# Mutations at a nanobody interface with tail protein X

## The covered surface

The binder covers a patch of tail protein X, from Gammaproteobacteria, formed by a helix, the loop leading into it, a neighboring strand and a second loop. The patch mixes exposed hydrophobic side chains with charged ones. The binder is a 122-residue nanobody that reaches it through its three binding loops, CDR1 to CDR3, and part of its framework.

Target sequence: MRCNVRYRTKTGDMLDAICHVYYKGRPNATEAVLEANPFLAKVGPLLPEGTLIELPDLPSLEDKSTVVLWS

Starting nanobody: QVQLVESGGGLVQAGGSLRLSCAASGRTSSIVTMGWFRQAPGKERDIVAAIAVSSGRTYYADSVKGRFTISRDNAKNTVYLQMNSLKPEDTAVYYCNAKVYREYEFDLENSWGQGTQVTVSS

Folding the sequences together gives this model.
């Protein structure tokens, strides 16, 4: 298992925005990051400055192309 | 490289309403979050409301939930704060904020407007 990238938040960082940028718009990235950072669920959508977030590697969607994407 | 211009502040009596506007220009495609902060005299600048551009997800400070509404006009890169049922404790300088992504390093940077004064009299 690879070490996760860690990101320290700045004032005004929203988790959805961090995940969108880091994972290049991958669906369900926010949920995966919450699983890797369980305390974040209690904080809400806007993160306090200086919060350390683990940003895990996520499996490729192309490995699951027929099962993953319907919309 | 993002410029933010606020408008809509002023003096209003308690119970009244104001609508703040913030127009973004420059590298607006790099904006990932827009929002409003406020700072009362002698206090730190505090978050009021924010909206994530990609998801439309919103955040409100507990003190303003149910009274304030943030919205965004994507075509004009403009964010609004509709402030209803205003109280004297809402008196502050209100700052527009944009969180901007810098492409060649993973980093999210704040850009700030000049501030607009909101004063709520009793």
């Amino acid at each position: 298992m690879r070490c996760n990238v860690r990101y320290r938040t700045k004032t005004g960082d929203m988790l959805d925005a961090i995940c969108h940028v880091y994972y290049k718009g991958r669906p369900n990235a926010t949920e995966a990051v919450l699983e890797a950072n369980p305390f974040l669920a209690k904080v809400g959508p806007l993160l306090p400055e200086g919060t350390l977030i683990e940003l895990p590697d996520l499996p490729s969607l192309e490995d699951k192309s027929t099962v993953v994407l319907w919309s | 490289q993002v410029q933010l211009v606020e408008s809509g502040g002023g003096l209003v009596q308690a119970g009244g309403s104001l609508r703040l506007s913030c127009a973004a220009s420059g590298r607006t495609s790099s904006i990932v979050t827009m929002g409003w902060f406020r700072q009362a005299p002698g206090k730190e600048r505090d978050i009021v409301a924010a909206i994530a551009v990609s998801s439309g997800r919103t955040y409100y400070a507990d003190s303003v939930k149910g009274r304030f509404t943030i919205s965004r006009d994507n075509a004009k890169n403009t964010v609004y704060l509709q402030m209803n049922s205003l109280k004297p404790e809402d008196t502050a300088v209100y700052y527009c904020n944009a969180k901007v992504y810098r492409e060649y390093e993973f980093d999210l940077e704040n850009s700030w407007g000049q501030g607009t004064q909101v004063t709520v009299s009793s």

Residues are numbered sequentially along each chain, not by an antibody scheme. All structures and changes in binding are computed from modelled interfaces, and none is measured. Each mutant is made from and compared with the running best, initially the starting design.

## The helix face and adjoining loops

The first mutant changes V to W at position 32 and R to Y at position 57, and predicted binding is reduced. In CDR1, V32 rests against A17 and V21 of the target helix, while R57 in CDR2 forms a salt bridge with target D16 and touches P45. Tryptophan may crowd the helix and tyrosine cannot keep the charge pair, but the mutant has no reliable pose to confirm either effect.

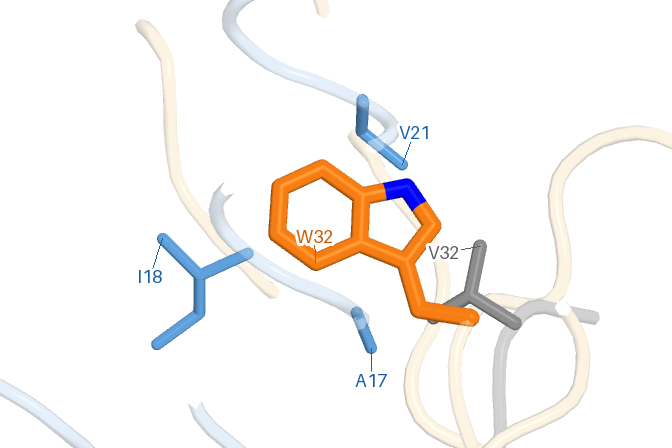
V to W at position 32 near target A17, I18 and V21, with the old side chain gray, the new one orange and target residues blue. Each close-up shows one of several predicted models, with close polar atoms joined by dashes; the text follows the consensus of the predictions, so the two can differ.

With V to I at position 32 and L to H at position 108, the nanobody is expected to be a weaker binder. L108 in CDR3 lies against target I18, and its backbone hydrogen bonds to target K10. Histidine brings polarity to that hydrophobic contact, and isoleucine enlarges position 32. The new contacts are uncertain, so neither mutation can be singled out.

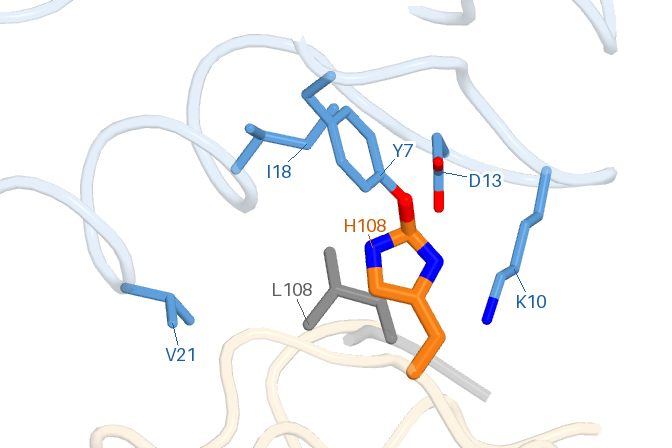
L to H at position 108, with target Y7, K10, D13, I18 and V21.

Combining R to F at position 57 with D to L at position 107 is disfavored by the calculation. The original side chains form salt bridges with target D16 and K10, respectively. The mutant cannot be placed with confidence, although leaving both target charges without these partners is a plausible cost.

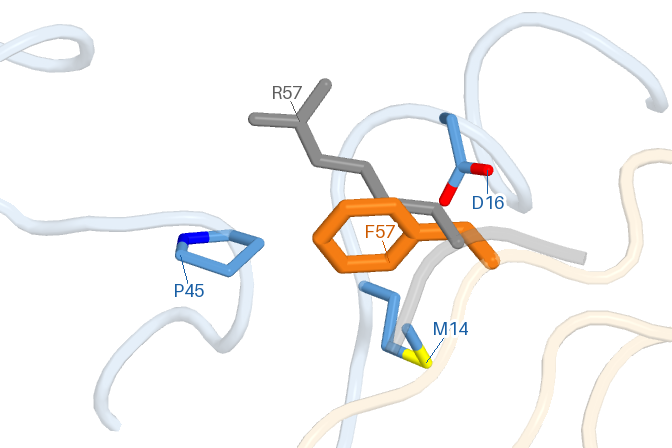
R to F at position 57, with target M14, D16 and P45.

For V to L at position 32 with A to G at position 52, predicted affinity decreases. Glycine removes the methyl group that A52 in CDR2 sets against target M14, and leucine changes the shape facing the helix. No dependable pose emerges. The results at position 32 are consistent with a snug site for valine, though every replacement comes with another mutation.

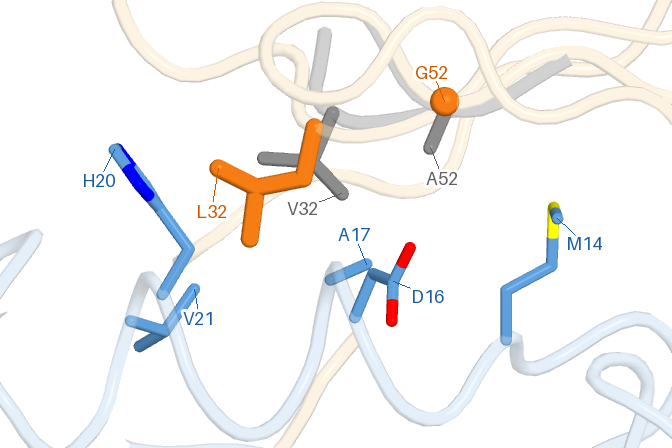
V to L at position 32 and A to G at position 52, with target M14, D16, A17, H20 and V21.

Changing I to W at position 51 and N to Y at position 110 reduces predicted binding. I51 only grazes target M14, and N110 hydrogen bonds to the backbone of target T11. Either large ring could be hard to accommodate, but the binding geometry is unresolved.

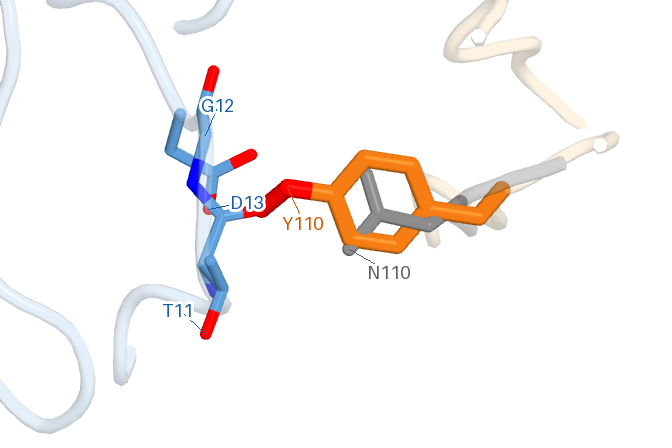
N to Y at position 110, with target T11, G12 and D13.

## CDR2 beside target D16

A mutant with S to K at position 55 and T to S at position 58 is expected to bind more weakly. S55 hydrogen bonds to target D16, whereas T58 makes only marginal contact with target M14 and P45. Lysine could in principle pair with the aspartate, but no trustworthy pose is obtained, and the old contacts do not explain the loss.

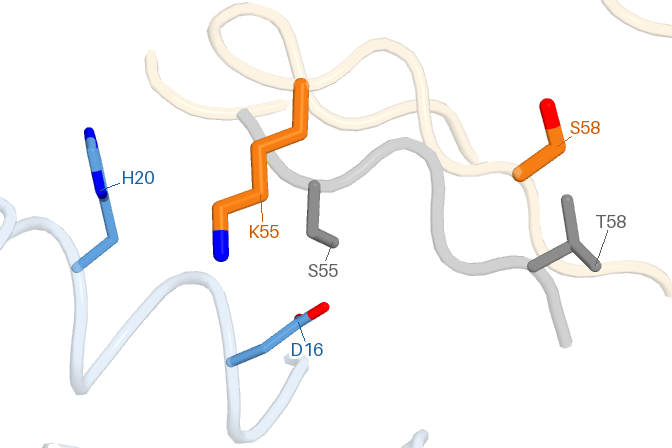
S to K at position 55 and T to S at position 58, with target D16 and H20.

With S to P at position 54 and S to R at position 55, predicted affinity increases. Proline keeps the contact with target H20 and may stiffen the loop. Arginine replaces the serine hydrogen bond with salt bridges to target D16 and E31, while the binder's R57 loses its bridge to D16. Given the preceding lysine result, the gain probably needs more than positive charge, perhaps the broad guanidinium group or the accompanying proline. Both mutations enter the running best.

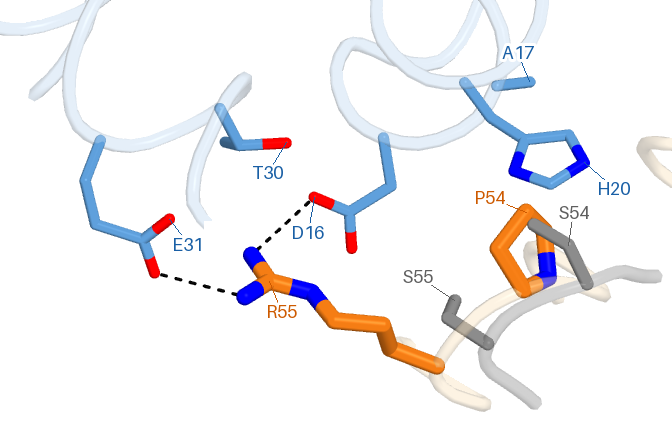
S to R at position 55 and S to P at position 54, with target D16, A17, H20, T30 and E31.

## Side-chain packing across the three loops

The combination of K to Y at position 99 and F to V at position 106 is strongly disfavored by the calculation. K99 lies along target G12 and D13, forms a salt bridge with D13 and hydrogen bonds to the T11 backbone. F106 fills a hydrophobic patch of target Y7, I18, V21 and Y22. Losing both the charge and the ring probably weakens the hold of CDR3, though the mutant's placement is uncertain.

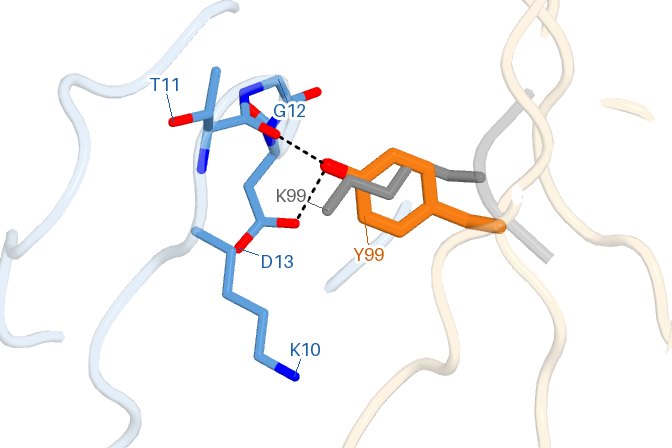
K to Y at position 99, with target K10, T11, G12 and D13.

Predicted binding also falls sharply for A to L at position 52 with F to L at position 106. Leucine may be too large for the place of A52 against target M14, and too small to cover the patch beneath F106. The model settles on no clear pose, so the two explanations remain open.

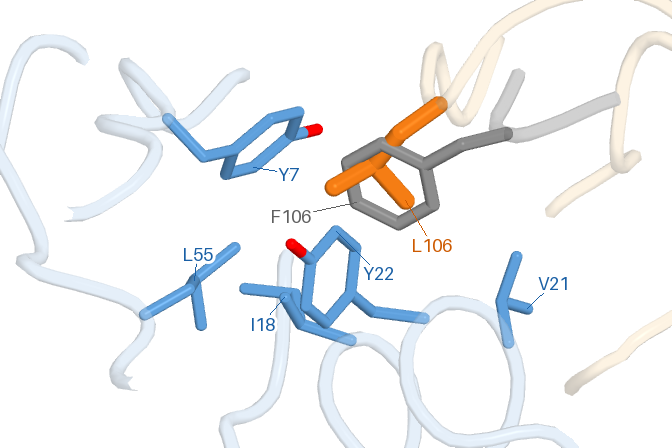
F to L at position 106, with target Y7, I18, V21, Y22 and L55.

Pairing T to V at position 33 with R to Y at position 57 improves predicted binding. Valine keeps the contact with target M14, replacing a hydroxyl with a methyl that suits the nonpolar methionine. Position 57 trades target P45 for contacts with D16, L69 and W70, and hydrogen bonds to the L69 backbone. The binder's R55 also settles against target D16. The same tyrosine appears in the first mutant, so its effect may depend on R55 taking over the salt bridge or on the absence of W32. Both mutations are carried forward.

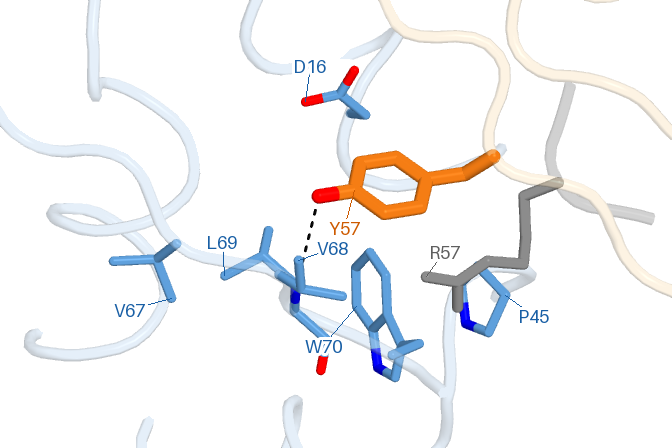
R to Y at position 57, with target D16, P45 and V67 to W70.

## CDR3 near target T11 and V21

Predicted binding is essentially unchanged by Y to E at position 104 with N to D at position 110. Neither side chain at 104 has a lasting target contact. Aspartate at 110 cannot donate the hydrogen bond to the target T11 backbone and only brushes that residue, and the binder's L108 leaves target I18. These contacts appear dispensable here, and the running best stays as it is.

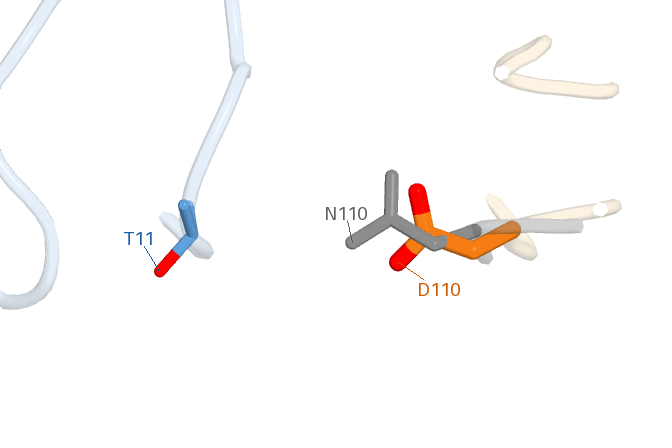
N to D at position 110, with target T11.

Changing Y to E at both positions 101 and 104 leaves predicted affinity about the same. E101 touches target V21 as the tyrosine does, presumably through its methylene groups, and position 104 still makes no persistent contact. Neither ring seems essential, and the mutant is not adopted.

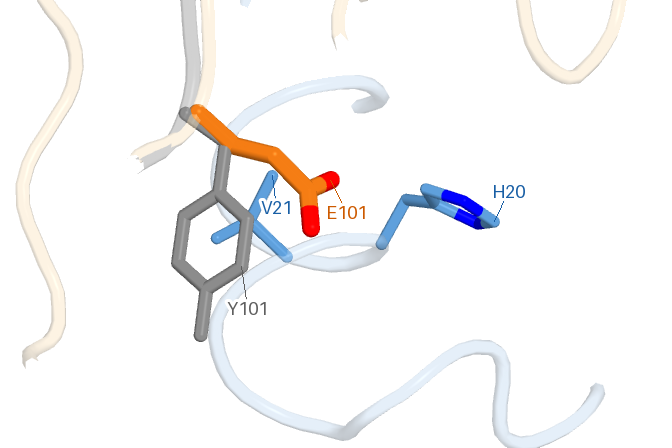
Y to E at position 101, with target H20 and V21.

Y to E at position 101 together with N to S at position 110 is favored by the calculation. E101 keeps the contact with target V21, while S110 gives up the hydrogen bond to target T11. Elsewhere in CDR3, F106 gains target L55 and D107 gains target Y7. L108 loses target I18 and its backbone bond to K10, and R102 comes near the like-charged target K10. Since E101 brings no gain in the preceding mutant, the benefit may come from the serine or from the pair letting the loop resettle. Both join the running best.

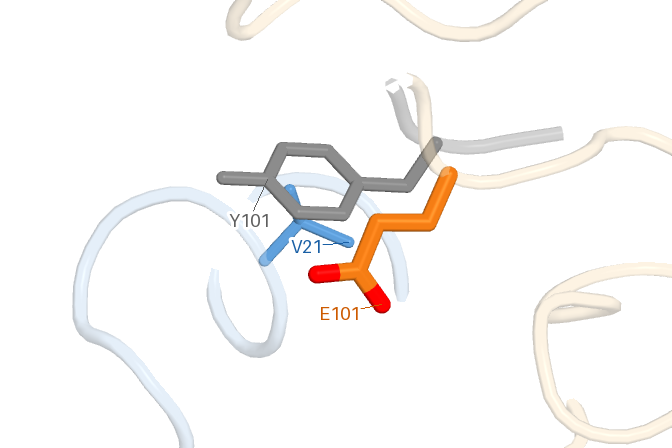
Y to E at position 101, with target V21.

## The CDR2 and CDR3 flanks

With Y to W at position 59 and L to R at position 108, predicted affinity decreases greatly. W59 adds target P45 to the existing L46 contact. R108 exchanges the leucine's contact with target V21 for one with I18, a hydrogen bond to Y7 and a salt bridge with D13. The binder's R55 gains a backbone bond to target D16, while D107 loses target Y7. The added contacts do not explain the drop, which may reflect the cost of fitting a long, charged side chain against a hydrophobic surface.

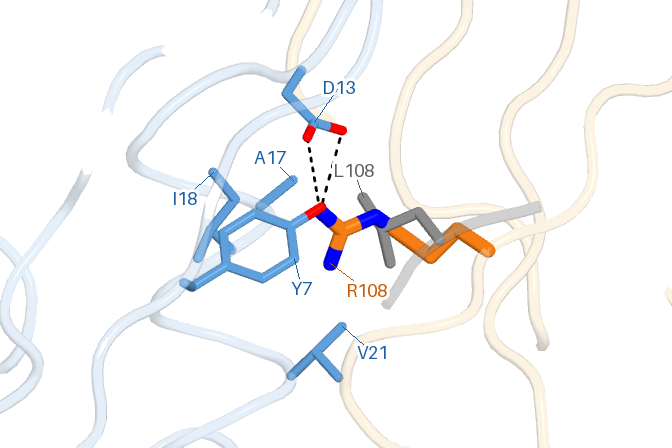
L to R at position 108, with target Y7, D13, A17, I18 and V21.

The calculation is indifferent to T to N at position 58 combined with R to L at position 102. Position 58 remains at the fringe of target M14 and P45. Leucine removes the positive charge near target K10 but makes no stable contact, and the binder's D107 loses target Y7. Any relief of repulsion appears small or offset, and neither mutation is kept.

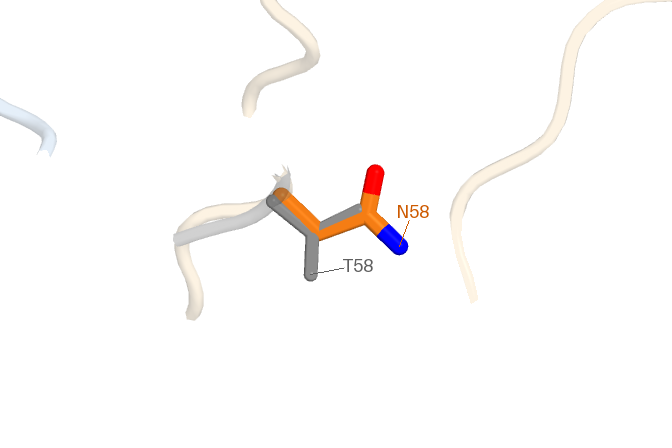
T to N at position 58, with no target residue close enough to be drawn.

Y to W at position 57 with L to Y at position 108 is expected to give a much weaker binder. W57 keeps target D16 and also reaches T30 and P45. Y108 keeps target V21 and adds packing and a hydrogen bond with D13, but the binder's K99 no longer lies against D13 and D107 loses target Y7. As with arginine, a larger polar residue at 108 may disturb its neighbors, although W57 could contribute.

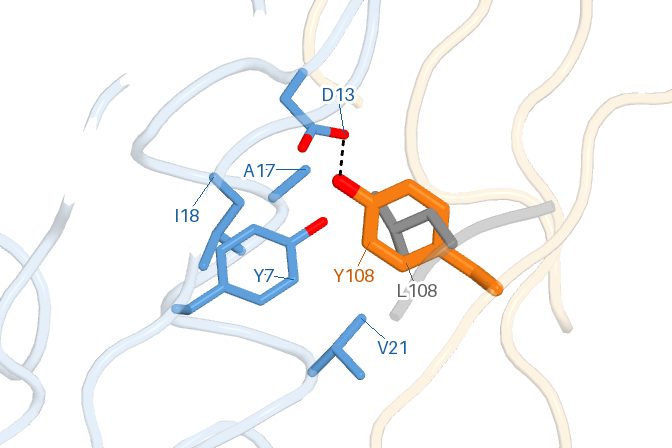
L to Y at position 108, with target Y7, D13, A17, I18 and V21.

For I to W at position 51 with A to M at position 52, predicted binding is greatly reduced. Both mutations add bulk beside target M14, which A52 contacts and I51 just reaches. No credible pose results. Together with the glycine and leucine mutants, this suggests an alanine-sized space at 52, but W51 also appears in an earlier disfavored pair.

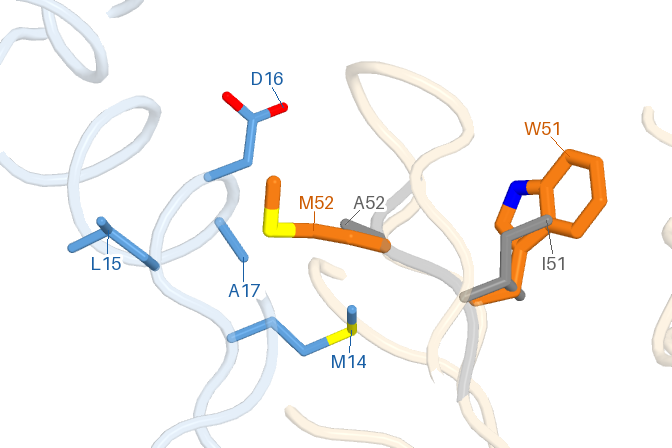
A to M at position 52 and I to W at position 51, laid onto the earlier design's pose, with target M14, L15, D16 and A17.

Predicted affinity decreases with P to Y at position 54 and Y to W at position 59. Y54 still touches target H20, W59 again spans target P45 and L46, and the binder's R55 gains a backbone bond to target D16. These contacts offer no clear reason for the loss. Removing proline may loosen CDR2, or tryptophan may fit poorly, as both mutants containing W59 are disfavored.

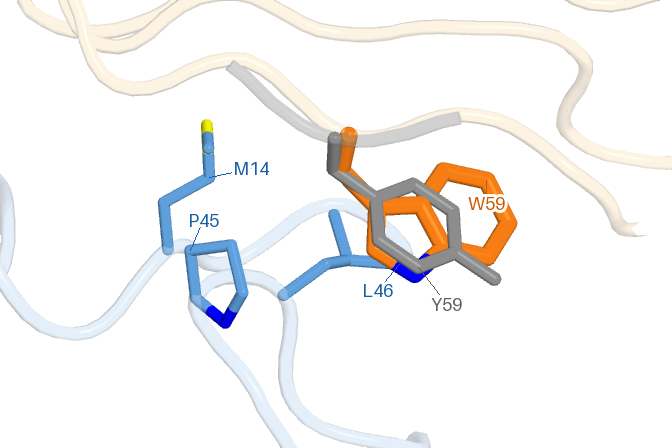
Y to W at position 59, with target M14, P45 and L46.

## The whole interface

The overall best design differs from the start by T to V at position 33, S to P at 54, S to R at 55, R to Y at 57, Y to E at 101 and N to S at 110. It is expected to be a much stronger binder than the starting nanobody, and its modelled interface is moderately confident.

Final sequence: QVQLVESGGGLVQAGGSLRLSCAASGRTSSIVVMGWFRQAPGKERDIVAAIAVPRGYTYYADSVKGRFTISRDNAKNTVYLQMNSLKPEDTAVYYCNAKVEREYEFDLESSWGQGTQVTVSS

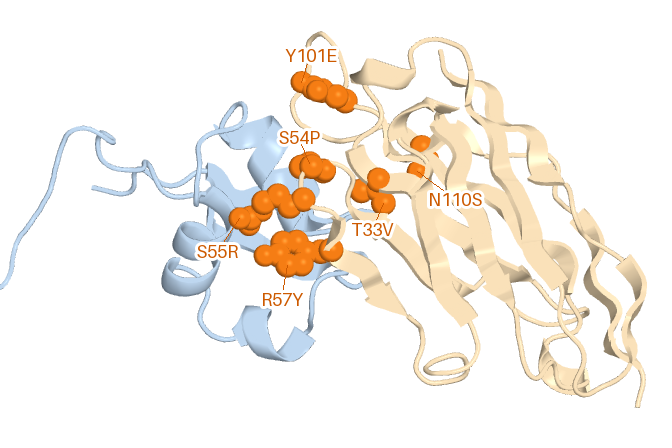
The final complex, with the target pale blue, the binder pale orange and side chains that differ from the start as orange spheres.

The predictions favor compact nonpolar side chains against the target helix and the loop before it: binder V32 against target A17 and V21, and binder V33 and A52 against target M14. In CDR2, they favor proline at 54 beside target H20 and arginine at 55 bridging target D16 and E31. Tyrosine at 57 then lies against D16, though its contacts with target L69 and W70 do not persist in the final model. Binder Y59 and framework I47 cover target L46, and framework F37 meets target T11.

In CDR3, the favored design keeps complementary charges, with binder K99 opposite target D13 and binder D107 opposite target K10. It holds an aromatic ring at 106 against target Y7, Y22 and L55, and a leucine at 108 against target V21. Glutamate at 101 with serine at 110 is favored as a pair, while positions 58, 102 and 104 appear more tolerant.

The calculation disfavors mutants that add bulk at 32, 51, 52 or 59, shrink 52 or 106, remove the charge at 99 or 107, or put larger polar side chains at 108. Because every mutant carries two mutations, these preferences for single positions remain inferences.